Biochemist: The target is a bacterial carrier domain-containing protein: MKNQDILNKVATSFSRVLEHNNFTLTESTTANDVDGWESITHMMIISDIEKSFNIKFKLMDLMNMDTVGDLIKAIDKELNAIHS

The starting nanobody, numbered sequentially along its chain, is: QVQLVESGGGLVQAGGSLRLSCAASGSTSRILIMGWYRQAPGKQRELVAAIAINGSTTYADSVKGRFTISRGNAKNTVYLQMNSLSVEDTAVYYCAAKNVAQGRLPPGDDRSLYWGQGTQVTVSS

A model of the two together, with the target as the first chain:
Amino acid sequence: MKNQDILNKVATSFSRVLEHNNFTLTESTTANDVDGWESITHMMIISDIEKSFNIKFKLMDLMNMDTVGDLIKAIDKELNAIHS
Amino acid sequence: QVQLVESGGGLVQAGGSLRLSCAASGSTSRILIMGWYRQAPGKQRELVAAIAINGSTTYADSVKGRFTISRGNAKNTVYLQMNSLSVEDTAVYYCAAKNVAQGRLPPGDDRSLYWGQGTQVTVSS
């Protein structure tokens, strides 16, 4: 799956959980850039992404996740582990 | 700002048990994950166990079945129950907290990961 396809699905998960779409996600996007992105919604977004991609994040990767770019990398990592 | 204070370290005989505690204070409402790392002399700091606000946990392979991470009633305290200790578990144990805050933090607090001061655990044979 290409990074743009991943980003599009991630943006859908953000919109679904946050109940708005007033943002543009880039690899450098952080919680400060997106209204409503906080600790509880963060974990809800993670859960929604896990269902959307049929993956499970390792908690260590969540520990190292600061940007949408980090999130995309973690998704790609888990997709490769499933299909490798 | 988040401050983490560890307690419960010490000297213990091989096969024994210890319970570490870590209390978070300050701006704790943004904490996503709390956990324990350890660093033995001459080695890199390694993750031991972590627990997220949704209850999910992870453990290093070397401690699975022996160590248990849990959260206190107030959610700002985590515990590490360490059973069946061996000499290889000797290390400084650090509490860590992962915060959701990124980007433009106040001066002097520009990271999403906070560390405690560490507590020494020494397992004697």

Structural biologist: Every structure and binding outcome here is a prediction, with no measurements behind it.

Biochemist: The binder's V100, in CDR3, rests against target E38, S39 and H42. Would V100→Y be worth keeping?

Structural biologist: No, predicted binding declines, so the starting design remains our reference. The variant has no reliable pose, and I can only suggest that tyrosine is too bulky there.

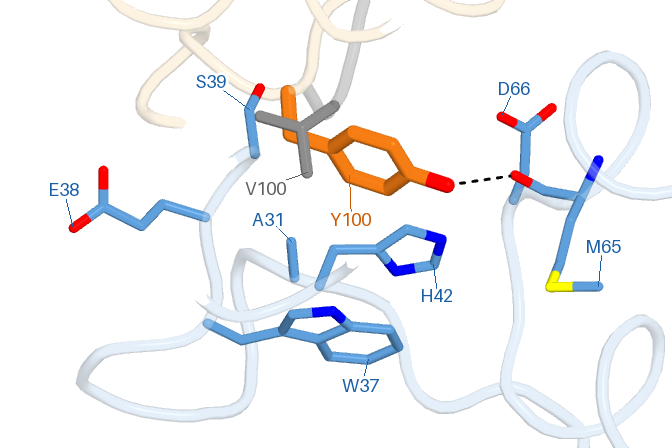
V100→Y near target W37, E38, S39 and H42, with the old side chain gray, the new one orange and target residues blue. Throughout, dashed lines are the polar contacts of just the one model drawn; the discussion ignores those that don't recur across predictions.

Biochemist: How do A50→V, N54→V and V100→N together affect recognition? Besides that same valine, they replace CDR2 residues that graze target L59 and M43, respectively.

Structural biologist: Predicted recognition suffers, and no convincing complex emerges. Losing valine's compact, nonpolar shape at 100 may contribute, but the mutations aren't separated.

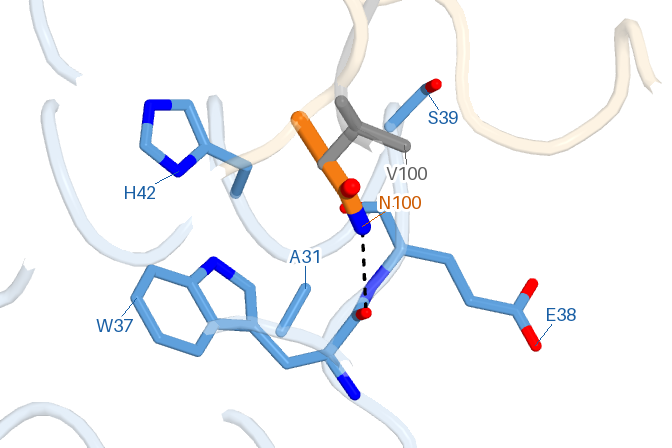
V100→N with target A31, W37, E38, S39 and H42.

Biochemist: How would N54→F, T58→V and S112→N change engagement? On the target, N54 brushes M43, T58 leans on L59, and S112 hydrogen-bonds to D66.

Structural biologist: They weaken modelled engagement and leave the binder's placement uncertain. Crowding from phenylalanine or disruption of the D66 bond is plausible, though neither is established.

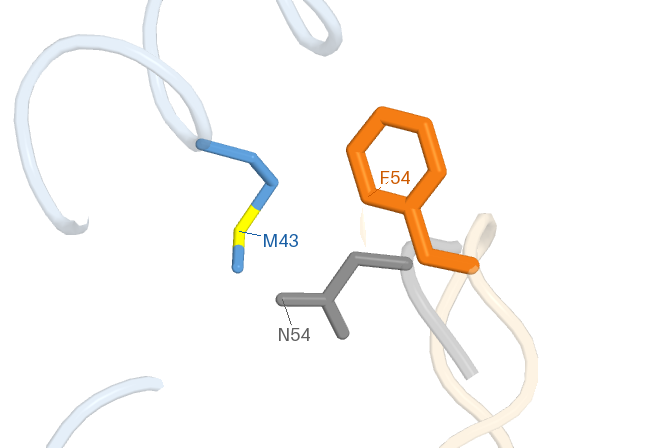
N54→F beside target M43.

Biochemist: P106, in CDR3, makes no lasting contact with the target. Would P106→G be worth adopting?

Structural biologist: Yes, predicted binding improves, and this becomes the reference. Glycine makes no lasting contact either, but binder R30 gains a hydrogen bond to target N32, and V100 trades target S39 for W37. Removing proline's backbone constraint may let the loop settle differently.

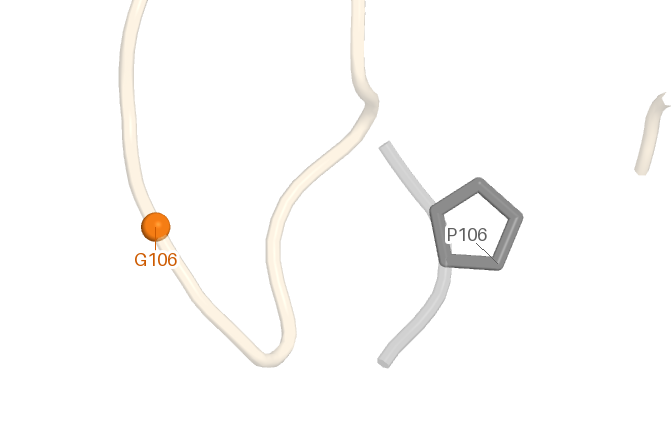
P106→G, with the old binder laid onto the new pose and no target residue close enough to draw.

Biochemist: What does T57→I do to recognition? That CDR2 threonine only skims target L59.

Structural biologist: Recognition is predicted to suffer. Isoleucine still only skims L59, while binder R30 loses its bond to target N32, N54 leaves target M43, and V100 slips from target W37 back to S39. The added hydrophobicity apparently buys no packing.

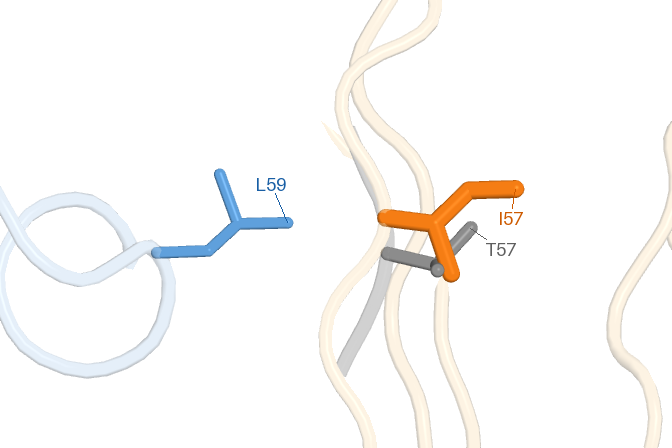
T57→I beside target L59.

Biochemist: How would I53→F, S56→W and S112→K alter engagement? Binder I53 sits against target S39 and M43, S56 grazes L59, and S112 bonds to D66.

Structural biologist: They greatly weaken predicted engagement, with no dependable pose. Two large rings might overcrowd CDR2, but the lysine could also be responsible.

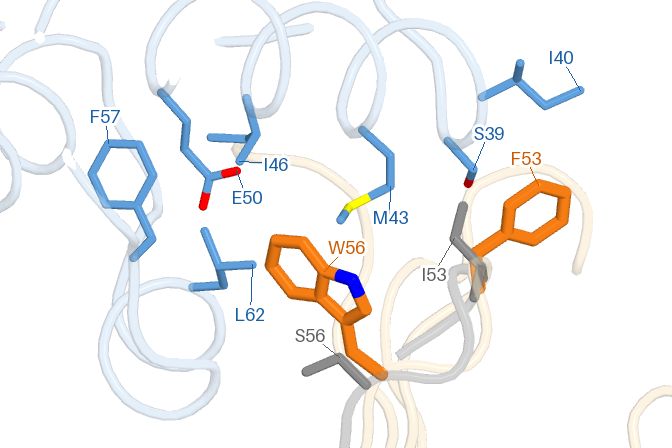
I53→F and S56→W near target S39, I40, M43 and I46.

Biochemist: R104 in CDR3 lies against target D66 and forms a salt bridge with it. Is R104→H worth keeping?

Structural biologist: No, computed binding declines. Histidine merely brushes target N32, and other contacts go, including binder G103's backbone bond to target D66 and binder A101's packing against W37. A shorter, mostly neutral side chain probably cannot replace arginine beside an acidic residue.

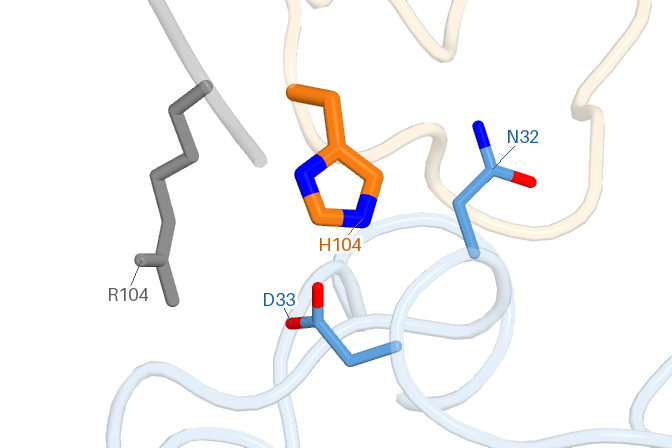
R104→H near target N32 and D33, with the old binder laid onto the new pose.

Biochemist: Binder R30 hydrogen-bonds to target N32, which binder D110 lightly touches. Binder A101 shares a backbone bond with target A31 and contacts W37 and D66. How do R30→A, A101→K and D110→S affect recognition?

Structural biologist: Modelled recognition suffers. A30 loses the N32 bond and just grazes target S39, while S110 grazes D66. K101 bonds to A31's backbone but lies against A31 and N32 instead of W37 and D66. Lysine may suit the W37 surroundings poorly, although its effect isn't isolated.

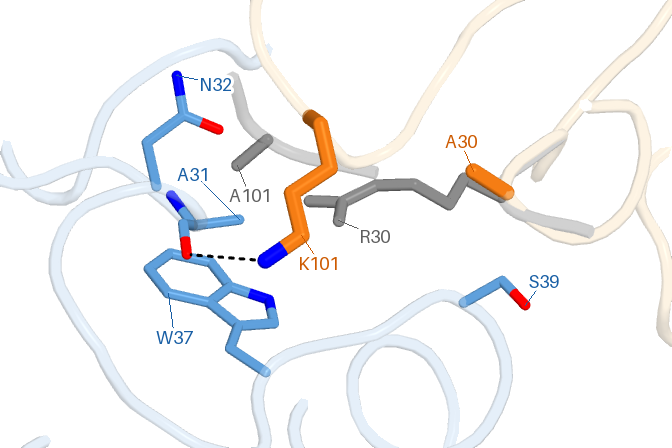
A101→K and R30→A near target A31, N32, W37 and S39, with the old binder laid onto the new pose.

Biochemist: How would T58→W, P107→S and L113→R change engagement? T58 touches target L59, while the two CDR3 residues have no consistent partner.

Structural biologist: They strengthen predicted engagement, and all three join P106→G in the reference. W58 covers target L59 and M60. R113 hydrogen-bonds to the backbone of target M63 and forms a salt bridge with D66, while S107 still has no steady partner. Broader hydrophobic packing and charge pairing could both help, apparently outweighing the contacts lost between binder Y37 and target M63, and binder V100 and target A31.

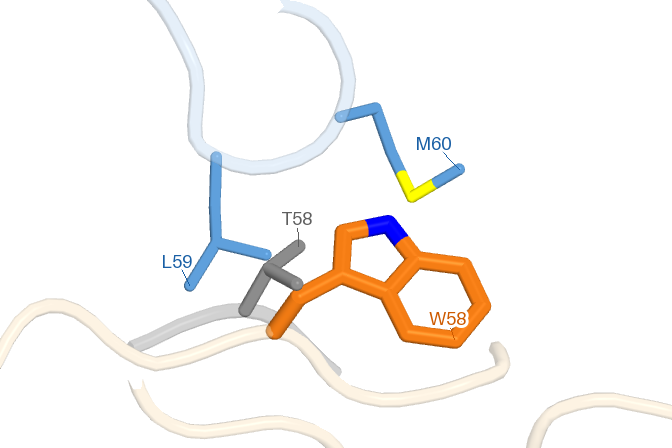
T58→W with target L59 and M60.

Biochemist: L32 in CDR1 nestles against target H42 and M43. Would L32→T be worth adopting?

Structural biologist: No, binding is expected to decline. Threonine contacts target S39 and H42 but loses M43. Leucine's longer nonpolar side chain probably suits that methionine better.

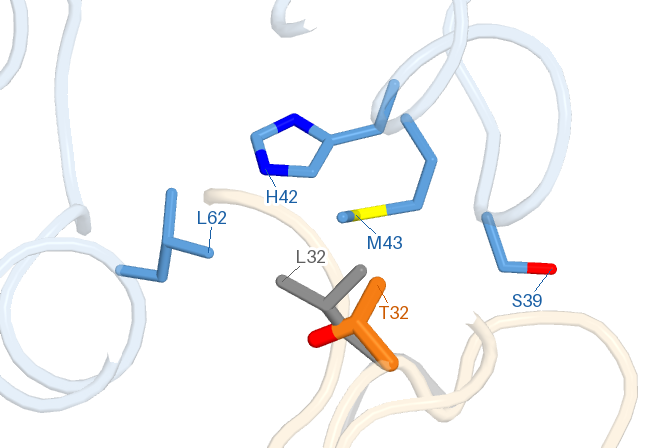
L32→T among target S39, H42, M43 and L62.

Biochemist: Binder R104 now forms salt bridges with target D66 and D70. What does R104→A do to recognition?

Structural biologist: Predicted recognition suffers. Alanine has no stable target contact, and the other contacts are unchanged. Together with the histidine variant, that suggests arginine's reach and positive charge matter at this acidic patch.

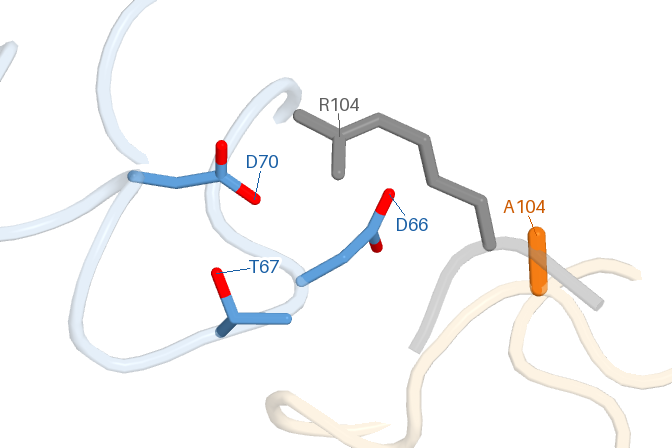
R104→A with target D66, T67 and D70.

Biochemist: In CDR3, K98 touches target M63, bonds to M65's backbone and pairs with D66. V100 contacts target W37, E38 and H42, and G103 shares a backbone bond with D66. How would K98→L, V100→R and G103→R change engagement?

Structural biologist: They weaken it severely in the prediction, leaving no trustworthy pose. Removing lysine's charge while forcing two long side chains into the interface may be too disruptive, but I can't apportion the blame.

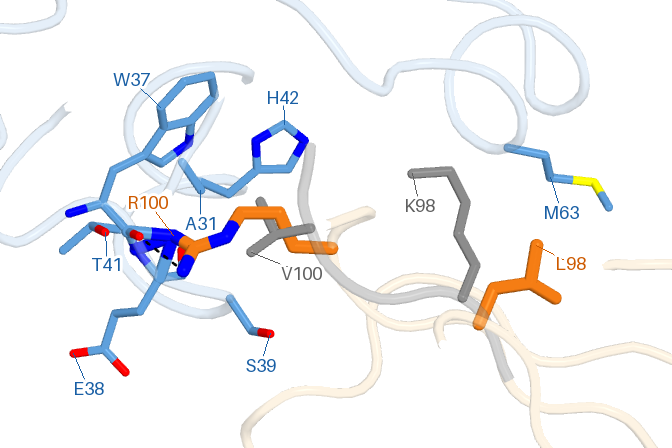
V100→R and K98→L near target W37, E38, H42 and M63.

Biochemist: Binder A101 has its backbone bond to target A31 and rests on W37. Is A101→S worth keeping?

Structural biologist: No, predicted binding falls sharply. Serine loses both contacts and only brushes target N32, and binder G103's bond to D66 disappears. A hydroxyl may be costly to bury where a methyl group sat.

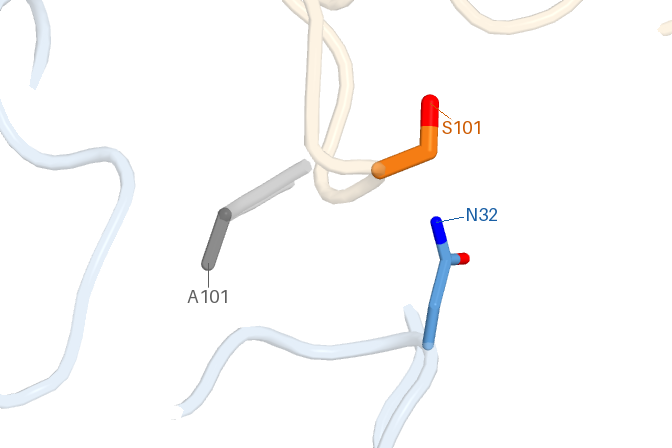
A101→S near target N32, with the old binder laid onto the new pose.

Biochemist: How do N54→I, S56→W and R113→N affect recognition? Binder N54 contacts target M43, S56 skims L59, and R113 links to M63 and D66.

Structural biologist: Computed recognition suffers badly. I54 keeps M43 and W56 reaches target M43 and S47, but N113 merely grazes M63. Binder A101 also loses W37, and G103 its bond to D66. The new CDR2 packing seemingly cannot offset the CDR3 losses.

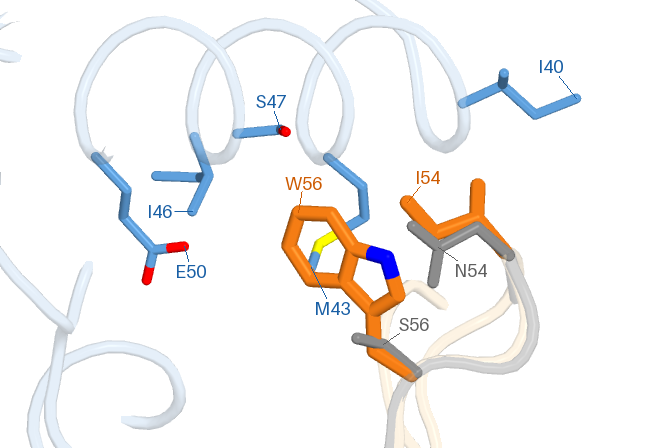
S56→W and N54→I near target M43, I46 and S47, with the old binder laid onto the new pose.

Biochemist: How would A101→G change engagement? It removes the binder's methyl group beside target W37.

Structural biologist: It greatly weakens modelled engagement. The backbone bond to target A31 survives, but W37 packing and binder G103's bond to D66 are lost. So the A31 bond alone seems insufficient, and a side chain here may help hold the loop in place.

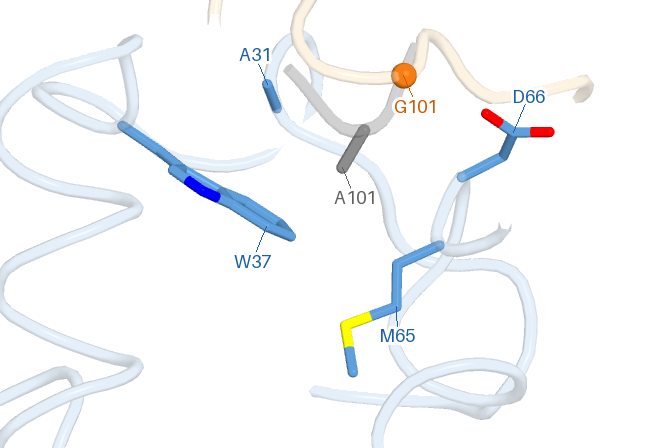
A101→G with target A31, W37, M65 and D66.

Biochemist: Would N54→H, K98→Q and G103→E be worth adopting? Binder N54 meets target M43, K98 holds M63, M65 and D66, and G103 bonds to D66's backbone.

Structural biologist: No, predicted binding drops steeply, and the complex has no credible arrangement. Removing a positive charge and adding a negative one near D66 is a plausible cause, though unproven.

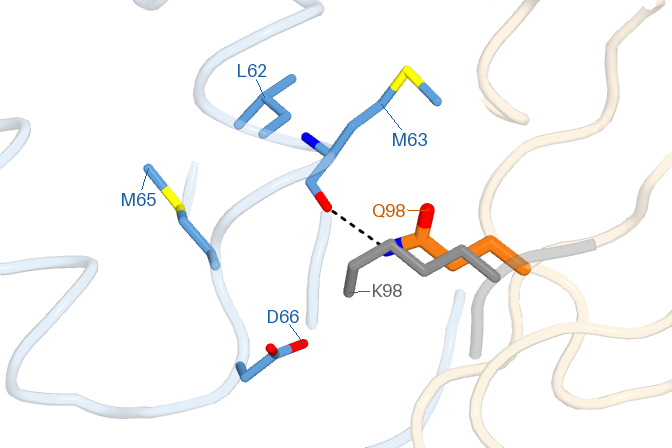
K98→Q with target L62, M63, M65 and D66.

Biochemist: What does A101→F do to recognition? Again, the alanine bonds to target A31 and touches W37.

Structural biologist: Predicted recognition improves, making this the reference. Phenylalanine keeps both contacts and adds target H42, M65, D66, T67, V68 and L71. In CDR1, S29 gains hydrogen bonds to target E38 and S39, and R30 settles against A31. The ring appears to fill a largely nonpolar pocket that alanine only begins to occupy, which would also explain why serine and glycine fare poorly.

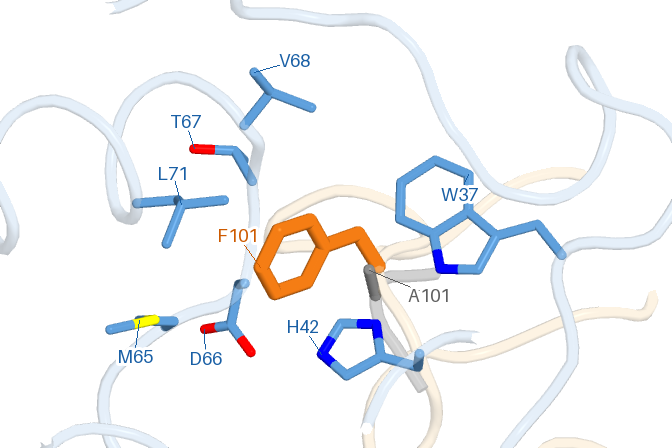
A101→F among target W37, H42, M65, V68 and L71.

Biochemist: How would L32→F, F101→L and R104→Y change engagement? Binder L32 contacts target S39, H42 and M43, F101 occupies that pocket, and R104 pairs with target D70 while lying near the like-charged K73.

Structural biologist: They weaken predicted engagement. F32 adds target L62, but L101 no longer reaches L71. Y104 lies against target D66 and T67, with a hydrogen bond to D70 replacing the salt bridge. Shallower pocket filling or the lost charge could be responsible, and F32's own effect is unknown.

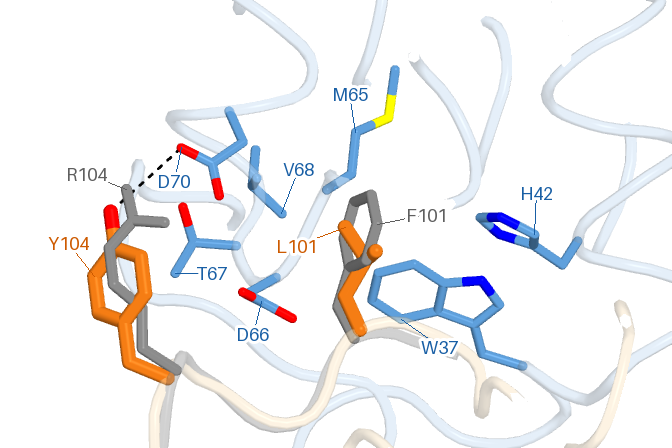
F101→L and R104→Y near target W37, H42, D66, T67 and D70.

Biochemist: Which design comes out best overall?

Structural biologist: The one carrying T58→W, A101→F, P106→G, P107→S and L113→R. Its predicted binding is far better than the starting design's, and its interface is modelled with confidence.

Its sequence is: QVQLVESGGGLVQAGGSLRLSCAASGSTSRILIMGWYRQAPGKQRELVAAIAINGSTWYADSVKGRFTISRGNAKNTVYLQMNSLSVEDTAVYYCAAKNVFQGRLGSGDDRSRYWGQGTQVTVSS

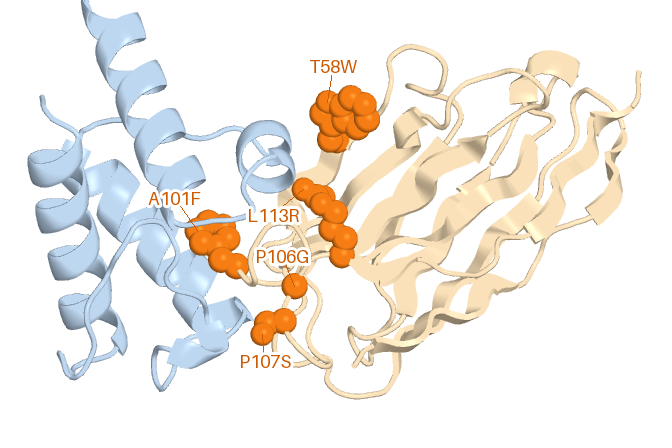
The final complex, with the target pale blue, the binder pale orange and side chains that differ from the start as orange spheres.

Biochemist: What does this target want from a binder?

Structural biologist: The predictions favor a large nonpolar side chain at binder position 101, with phenylalanine best among those tried, reaching target W37, V68 and L71 while its backbone bonds to A31. Beside it, they favor keeping compact V100, and G103 with its backbone bond to target D66. Long, positive side chains at 98, 104 and 113 complement the target's acidic D66 and D70.

Hydrophobic binder residues cover the methionine-rich surface: L32 and I53 meet target M43, while I33, L47 and W58 share the patch formed by target L59, M60, L62 and M63. Binder S29 and R30 add polar links to target N32, E38 and S39, and glycine at 106 seems to help indirectly.

The predictions argue against serine or glycine at 101, tyrosine at 100, threonine at 32, isoleucine at 57 and giving up arginine at 104. Variants that replace K98 or R113, or put rings at 53, 54 or 56, also fare worse, although that evidence comes only from combined mutations.